Biochemist: The target is the cell wall protein PhiA from Mycosphaerellaceae: MLLQTLLALTPLALASAIPQAPNTAIPTFGDRFGITATGPGITNIDLRAQAGRLYIGGPQTPHCENAARQDFATFVRYSDKTLYLFKYGPPPQQVWVDASGMGQGITGYANVDGNSTAPRNASWGAWEVDEGTGEVSFEGVGAKACPTGEEGRWSLWFSESEMPGWQSGCVDVGLRAYAAPARVACEYTTE

The starting antibody Fv, with VH and VL each numbered sequentially, is: VH: EVQLQQSGAELARPGASVKLSCKASGYTFTDYIIQWVKQRPGQGLEWIGAILPKNDATRYIQNFKGKATLTADKSSSTAYMQLSSLASEDSAVYYCARSLHTDYSYIIAYWGQGTSVTVSS VL: DIVMTQSPASLSMAIGEKVTIRCITSTDVRDDLNWYQQKPGEPPKLLISEGDTLQPGVPSRFSSSGYGTDFVFTIENMLSEDVADYYCLQYYKEPPTFGGGTKLEIK

The two are predicted to dock like this:
């Protein structure tokens, strides 16, 4: 009851209209947060969610609460080591990695509604955020950024291979979570 | 129709090198990995490595690093495997094969007829 | 590398009998396991992919079940044309690796 009252009394326009400096606070379970990637040629670039895939940089076209424009993907994680895009209402949009020989670490998200578009060998956990550093990891496997052919846009992969998906030009990246409490719920595109 | 036509039998002396060919047809050669498999007489199947002709990327099982060299010629739609420093244990049938899907999976689906290599003194 | 233990190494069966071949992996491969048939003088032929998916044209008397580390390949009602060597292959983790094979003969 008190939380619902606080949400109803909070002016949503202030949260969506005010630019915020990057927050260095490390998120906890249930917090809204962003993720940046840093590596060779990539400096603090936010993740985006578009058409069922996660990217470093580039565009996204989500449908956000109160028609807000959000340029960065917003996440929530839980104690069962699952990771979701921050969205109100069903279906939830859950983040996956296909670490099989077929998927080779390709990373995306899917609506969890019985008609999942996730690969058949998708893994849905174990996502971790380091309490001291904010580093984001998946099952102890390193993150890679692979060129998409669009300048400033890389696809996200979790793989020990230098060439996941047989791609040239991939680089290692560190992923850093940061709390983003002002961000609003969005439904991210699956197509 | 997918076809992989392999080169003819090879007879070689110890220490020599041979280069086996695998000519592909019936599909877009650059879009699928070509995998190579060894089978010694009366023995099982052993994966050697693979190449993606689009960018010449290769992968090898550890035992074949330095023994096998995989290349591809996009203009002739032909994959090659060179075996170096031949020894008696290299006497085998060598298969090339294409993956089932363009997702670069290791589902070995379409096989060539095999090339017999015999190493004798 | 993932070690594949295939059993039995050889098997003699009468026509009409049920054939059972087992493949055990050293670590979890989910259902990324294939079965191949190789007749004398021929290249291997893919029969089953993704743990249980029959390839087009493969008779329904062939099947496979299992997940993770323990897989069972079955031929119901063996025919003389089923005399061959059979191999499992995992492709979940690089490098892909084959089982040691099972020689199937008529009793």
């Amino acid at each position: 009851m008190l939380l619902q009252t606080l949400l109803a009394l909070t002016p949503l326009a202030l949260a969506s209209a005010i630019p915020q400096a990057p927050n260095t606070a490390i998120p906890t379970f249930g917090d809204r947060f962003g993720i940046t990637a840093t590596g060779p040629g990539i400096t603090n670039i936010d993740l985006r969610a578009q058409a069922g895939r996660l990217y470093i940089g580039g565009p996204q076209t989500p449908h956000c609460e109160n028609a807000a424009r959000q340029d960065f993907a917003t996440f929530v994680r839980y104690s069962d080591k699952t990771l979701y895009l921050f969205k109100y209402g069903p279906p939830p949009q859950q983040v996956w990695v296909d670490a099989s020989g077929m998927g080779q670490g390709i990373t995306g998200y899917a609506n969890v509604d019985g008609n999942s578009t996730a690969p058949r060998n998708a893994s849905w956990g174990a996502w971790e955020v380091d309490e001291g550093t904010g580093e984001v990891s998946f099952e102890g496997v390193g993150a890679k950024a692979c060129p998409t052919g669009e300048e400033g846009r890389w696809s996200l992969w979790f793989s020990e291979s230098e060439m996941p998906g047989w791609q040239s030009g991939c680089v290692d990246v560190g992923l850093r979570a940061y709390a983003a409490p002002a961000r609003v719920a969005c439904e991210y595109t699956t197509e | 129709e997918v076809q992989l036509q392999q080169s003819g039998a090879e007879l070689a002396r110890p220490g020599a090198s041979v280069k086996l060919s695998c000519k592909a047809s019936g599909y877009t050669f650059t879009d699928y990995i070509i995998q190579w498999v060894k089978q010694r007489p009366g023995q099982g199947l052993e994966w050697i490595g693979a190449i993606l002709p689009k960018n010449d990327a290769t992968r090898y099982i550890q035992n074949f690093k330095g023994k096998a060299t995989l290349t591809a010629d996009k203009s002739s739609s032909t994959a090659y495997m060179q075996l170096s420093s031949l020894a008696s244990e290299d006497s085998a049938v060598y298969y090339c094969a294409r993956s089932l899907h363009t997702d670069y999976s290791y589902i070995i689906a379409y096989w060539g007829q095999g090339t017999s290599v015999t190493v004798s003194s | 590398d993932i070690v594949m233990t295939q059993s039995p190494a050889s098997l003699s069966m009468a026509i009409g009998e049920k054939v059972t071949i087992r493949c055990i992996t050293s670590t979890d491969v989910r259902d990324d396991l294939n079965w191949y048939q190789q007749k004398p003088g021929e290249p291997p032929k893919l029969l089953i992919s993704e743990g249980d998916t029959l390839q087009p044209g493969v008779p329904s008397r062939f099947s496979s079940s299992g997940y993770g580390t323990d897989f069972v390949f079955t031929i119901e009602n063996m025919l003389s044309e089923d005399v061959a060597d059979y191999y499992c292959l995992q492709y979940y983790k690089e490098p892909p690796t084959f089982g040691g094979g099972t020689k199937l003969e008529i009793k």

Structural biologist: All structures and binding outcomes here are computer predictions, not measurements.

Biochemist: What does VH A57V, in CDR-H2, do?

Structural biologist: Predicted affinity is essentially unchanged. Valine rests against target M163 and W166 just as alanine does, so its extra carbons seem to add little. The starting design remains the template.

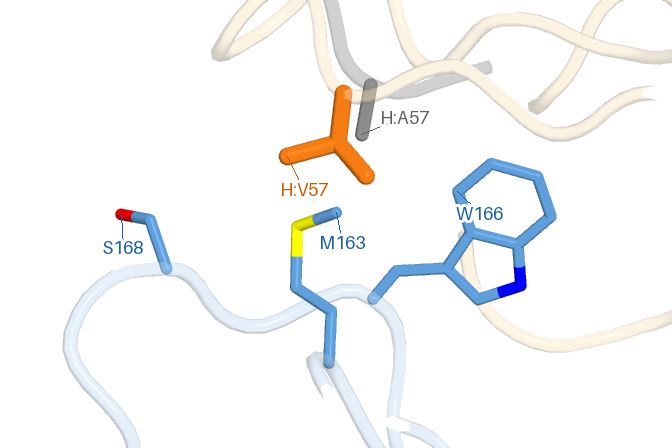
VH A57V beside target M163, W166 and S168, with the old side chain gray, the new one orange and target residues blue. Throughout, dashed lines are the polar contacts of just the one model drawn; the discussion ignores those that don't recur across predictions.

Biochemist: And VL D32N, in CDR-L1?

Structural biologist: Predicted affinity holds steady, and the template stays. The neutral amide keeps the hydrogen bond to target N121 but gives up the salt bridge to target R120, suggesting that this charge is dispensable here.

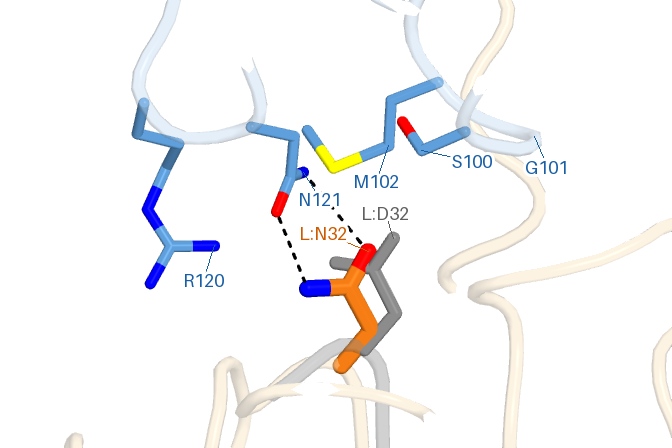
VL D32N near target R120 and N121.

Biochemist: What about VH I33L/A57V/Y104D, spanning all three VH CDRs?

Structural biologist: This is expected to enhance affinity, and it becomes the template. VH L33 still leans on target W166, and VH V57 on target M163 and W166. In CDR-H3, aspartate contacts target W166 where tyrosine lay against target G165. VH A57V alone is neutral, which points to the other edits or the combination, but neither can be singled out.

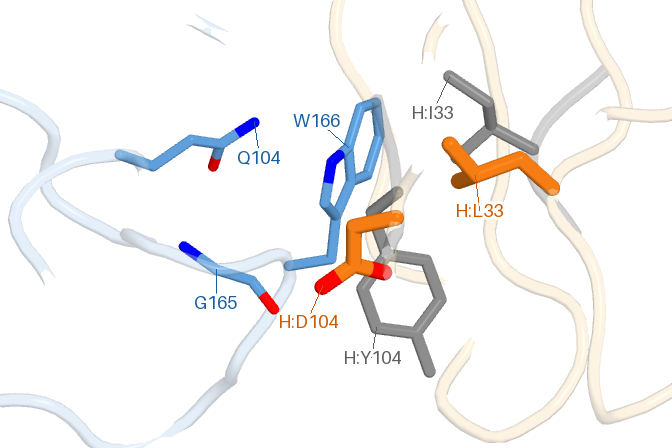
VH Y104D and I33L with target Q104, G165 and W166.

Biochemist: How does VH L33Y/L52V with VL D32Y fare?

Structural biologist: Predicted affinity falls sharply, and the template stands. In the template, both leucines contact target W166, while VL D32 bonds to target R120 and N121. The edited design has no reliable binding pose, so its contacts are unknown. The bulky tyrosines might crowd the interface, but that is conjecture.

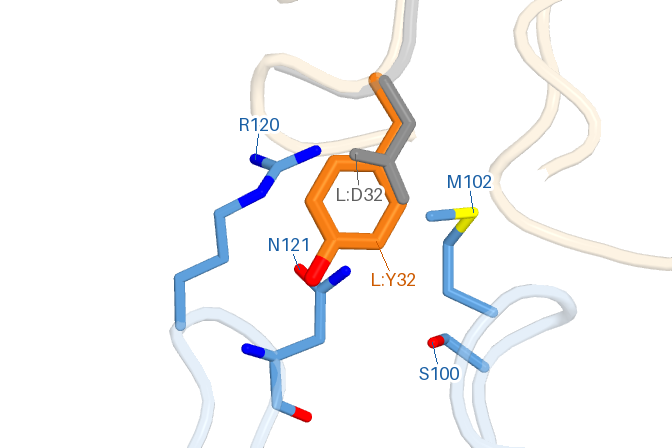
VL D32Y, overlaid on the template's pose, near target R120 and N121.

Biochemist: What happens with VL E50Y, in CDR-L2?

Structural biologist: Predicted affinity rises, giving a new template. Glutamate both lies against target R120 and forms a salt bridge with it; tyrosine keeps only the packing. An aromatic ring can lie favorably along arginine, which may outweigh the lost charge pair. VL E94 also gains a hydrogen bond to target Q104.

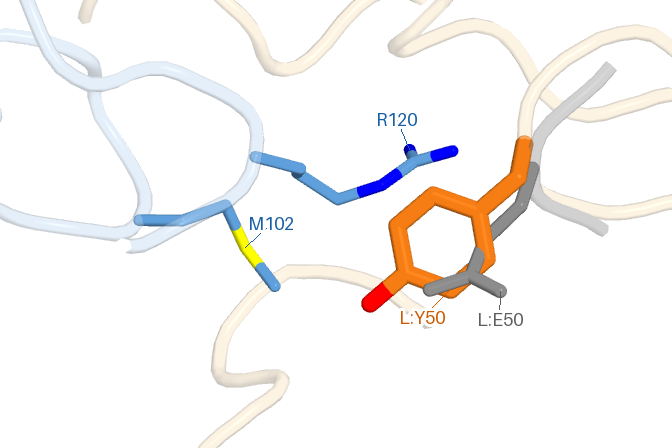
VL E50Y with target M102 and R120.

Biochemist: And VH D104G with VL D32N/Y50E?

Structural biologist: That is expected to reduce affinity greatly, so it is dropped. VH D104, now against target M102, gives way to a glycine whose backbone bonds to target Q104 and W166. VL N32 trades target R120 and N121 for the backbone of target G101. VL E50 regains its salt bridge, but VL E94 loses its bond to target Q104. Undoing the helpful VL tyrosine probably explains part of the loss.

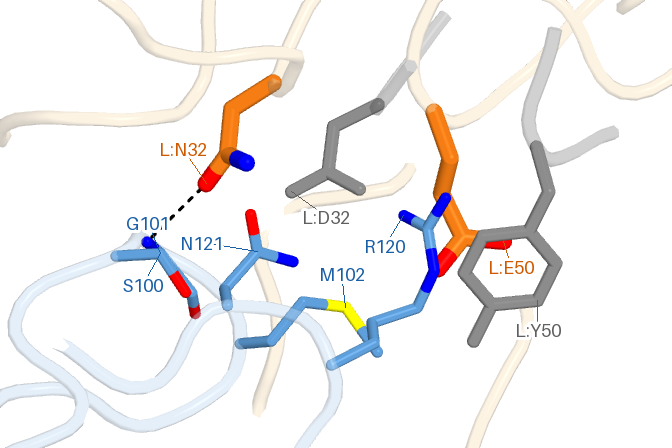
VL D32N and Y50E near target G101, R120 and N121.

Biochemist: What of VH L52F/R59T, in CDR-H2, with VL R30H, in CDR-L1?

Structural biologist: Predicted affinity drops steeply, leaving the template in place. VH F52 still meets target W166, and VL H30 turns a faint contact with target N121 into a hydrogen bond. However, VH R59 bonds to target Q104 and the M163 backbone while lying against target W166, and the short threonine does none of this. That is a plausible cause, though not an isolated one.

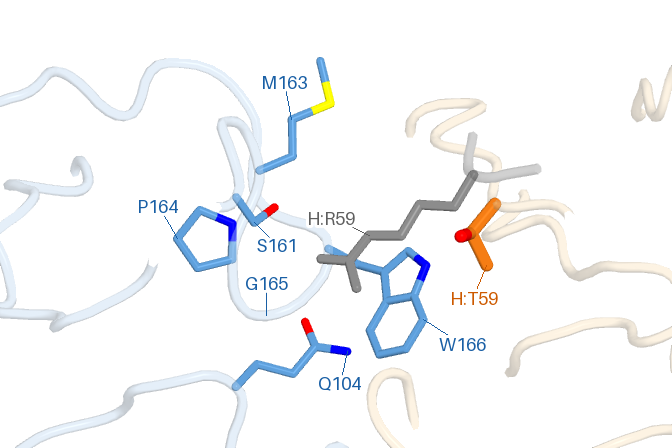
VH R59T with target Q104, M163 and W166.

Biochemist: How about VH D103S with VL Y91Q/E94G, in the two CDR3 loops?

Structural biologist: A large fall in affinity is predicted, so we keep the template. VH D103 only grazes target M102, and serine makes no lasting contact. VL Q91 gains a backbone hydrogen bond to target G101 but lacks the ring that covered target M102. VL G94 has no side chain to bond with target Q104. The two VL losses look likelier to matter.

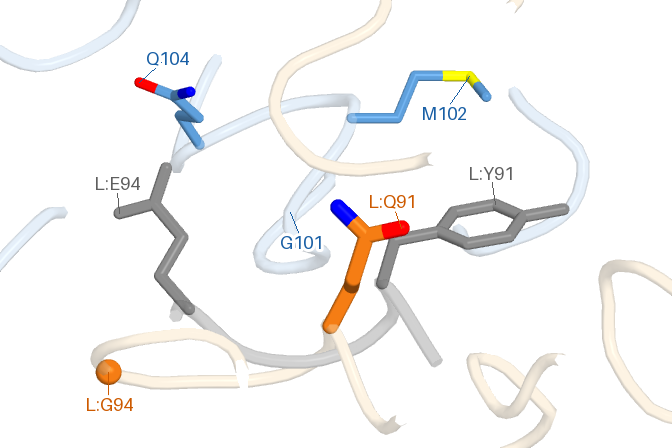
VL Y91Q and E94G with target G101, M102 and Q104.

Biochemist: What does VH R59Y do alone?

Structural biologist: It is expected to reduce affinity and is not kept. Tyrosine preserves the contact with target W166 but loses the hydrogen bonds to target Q104 and the M163 backbone. Packing alone apparently cannot replace arginine's reach and multiple donors.

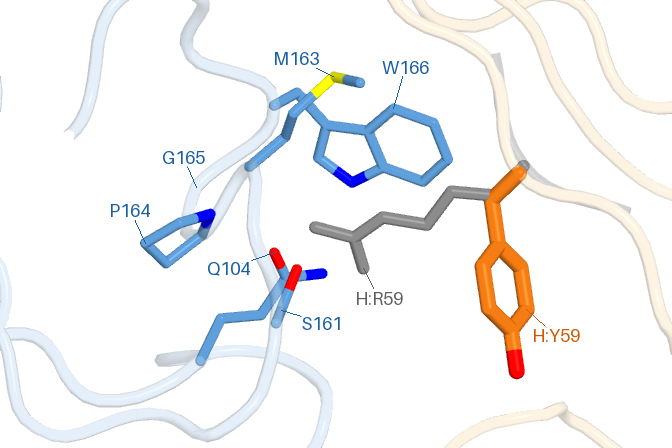
VH R59Y with target Q104, M163 and W166.

Biochemist: And VH S105W, in CDR-H3?

Structural biologist: Predicted affinity goes up, and this becomes the template. Serine only brushes target M102 and W166. Tryptophan settles against both, reaches target G165 and hydrogen-bonds to the target M102 backbone. Its broad ring seems to fill unused space between two target loops.

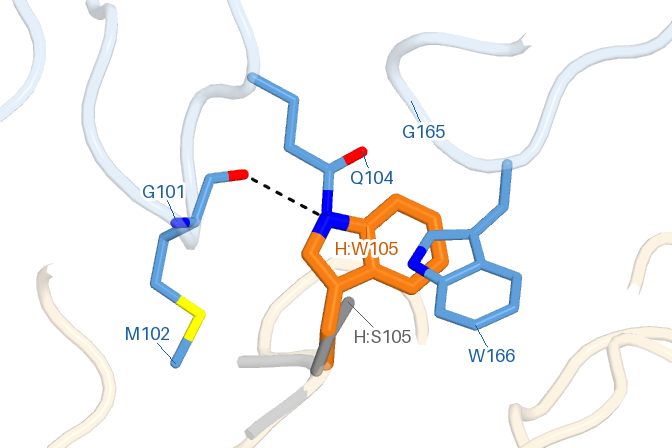
VH S105W among target M102, G165 and W166.

Biochemist: What about VH S99G, in the same loop?

Structural biologist: Predicted affinity falls, so serine stays. Neither residue makes lasting contact with the target, so contacts do not explain this. Glycine may make the loop too flexible.

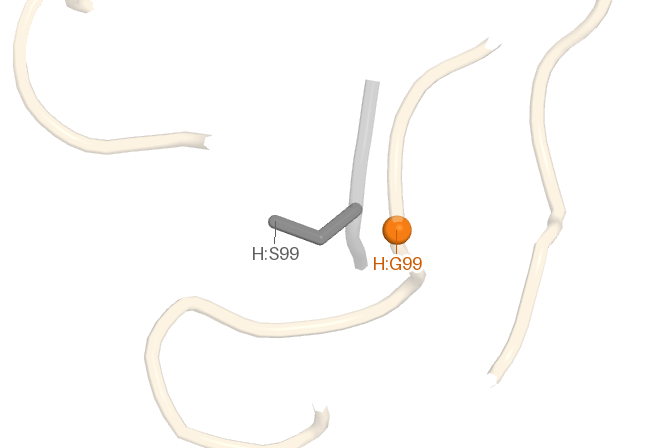
VH S99G, with no target residue close enough to draw.

Biochemist: How does VH A50M, in CDR-H2, do with VL R30E/D32I?

Structural biologist: This design is expected to reduce affinity substantially and is set aside. VH M50 contacts target W166, as alanine does. VL I32 touches target N121 without aspartate's hydrogen bond, though VL E30 and D31 now bond there. Elsewhere, VH W105 loses its bond to target M102, and VL E94 its bond to target Q104. The interface seems to shift, with no single edit clearly responsible.

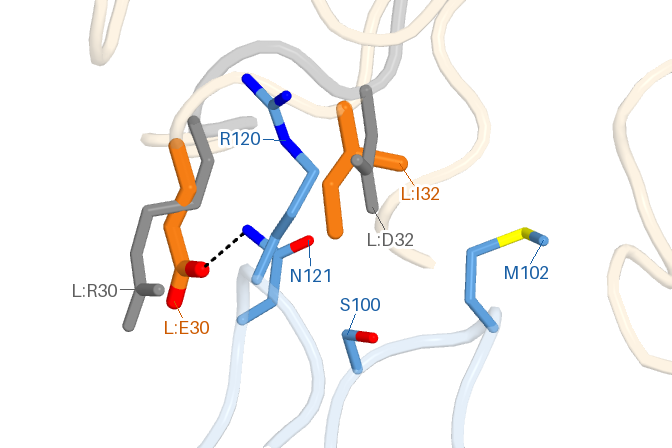
VL D32I and R30E near target R120 and N121.

Biochemist: And VH V57P/D103Q/Y106W, across CDR-H2 and CDR-H3?

Structural biologist: Predicted affinity declines, and the template holds. VH P57 keeps target M163 and W166 but loses valine's contact with target S168, while VH Q103 still just skims target M102. VH W106 retains tyrosine's packing on target G101, M102 and W166, adding a bond to the G101 backbone. Yet VH W105 loses its hydrogen bond and its contact with target G165, and VH A50 leaves target W166. Adjacent tryptophans may compete for room, though the proline could also contribute.

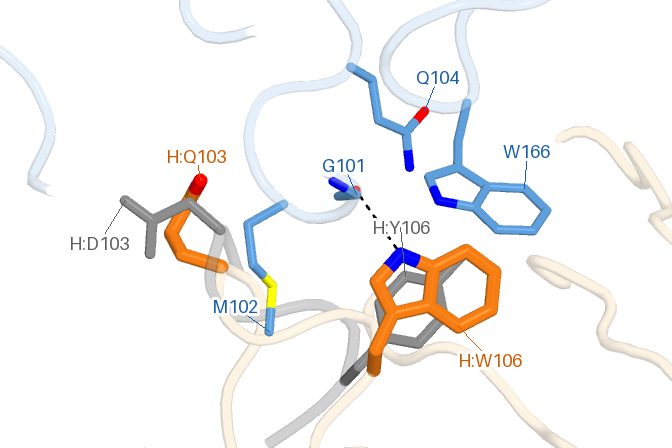
VH Y106W and D103Q with target G101, M102 and W166.

Biochemist: What does VH H101S, in CDR-H3, change?

Structural biologist: Predicted affinity stays about level, and the template is retained. Neither side chain engages the target steadily, which fits the lack of effect.

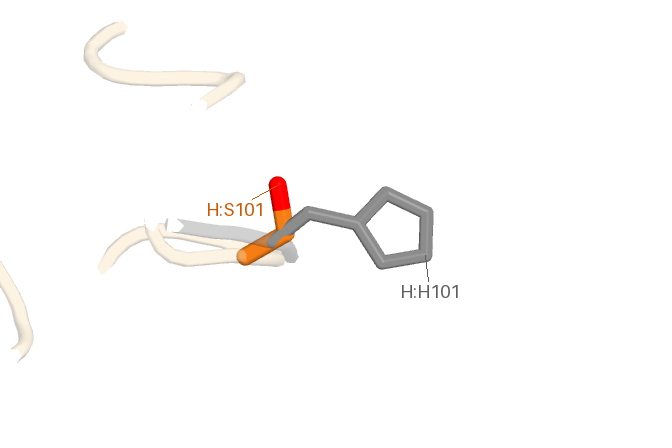
VH H101S, with no target residue near enough to show.

Biochemist: And VL Y92P, in CDR-L3?

Structural biologist: Predicted affinity plunges, so tyrosine stays. Proline keeps the backbone hydrogen bond to target G101 but loses the ring's contacts with target S100 and N121. VH Y106 also slips off target M102. The missing ring, proline's backbone constraint or both could be responsible.

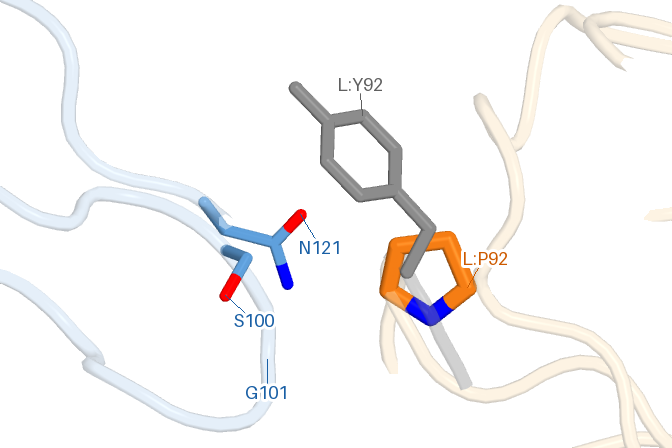
VL Y92P with target S100, G101 and N121.

Biochemist: Which design is best overall?

Structural biologist: The one carrying VH I33L/A57V/Y104D/S105W and VL E50Y. Its interface is confidently modelled, and its predicted affinity is far above the starting design's. Its sequence is: VH: EVQLQQSGAELARPGASVKLSCKASGYTFTDYLIQWVKQRPGQGLEWIGAILPKNDVTRYIQNFKGKATLTADKSSSTAYMQLSSLASEDSAVYYCARSLHTDDWYIIAYWGQGTSVTVSS VL: DIVMTQSPASLSMAIGEKVTIRCITSTDVRDDLNWYQQKPGEPPKLLISYGDTLQPGVPSRFSSSGYGTDFVFTIENMLSEDVADYYCLQYYKEPPTFGGGTKLEIK

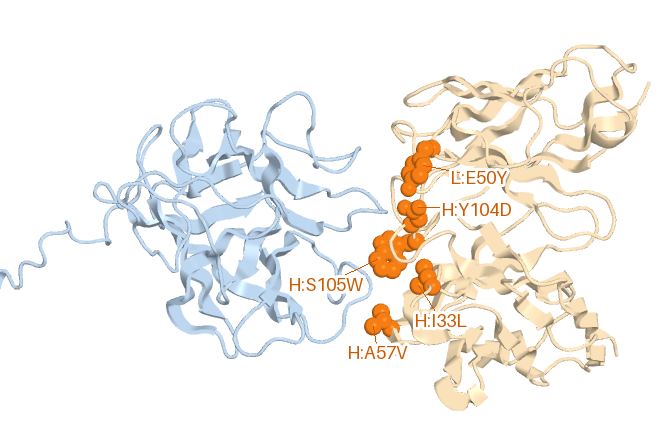
The final complex, with the target pale blue, the binder pale orange and side chains that differ from the start as orange spheres.

Biochemist: So what does this target want from a binder?

Structural biologist: The predictions favor nonpolar and aromatic cover for target W166 and M102. VH L33, A50, L52 and V57 surround the tryptophan, VH I107 and VL Y91 meet the methionine, and the rings of VH W105 and Y106 span both. At target R120, they prefer tyrosine to glutamate at VL 50, with VL D31 supplying a salt bridge.

They also favor arginine at VH 59, bonding to target Q104 and the M163 backbone, and tyrosine at VL 92, against target S100 and N121. Further hydrogen bonds run from VH N55 to the target W166 backbone, VL D32 to target N121 and VL E94 to target Q104, though their individual worth is uncertain.

They argue against stripping the hydrogen bonds from VH 59, placing proline at VL 92 or glycine at VH 99 and, more tentatively, adding bulk that may displace VH W105.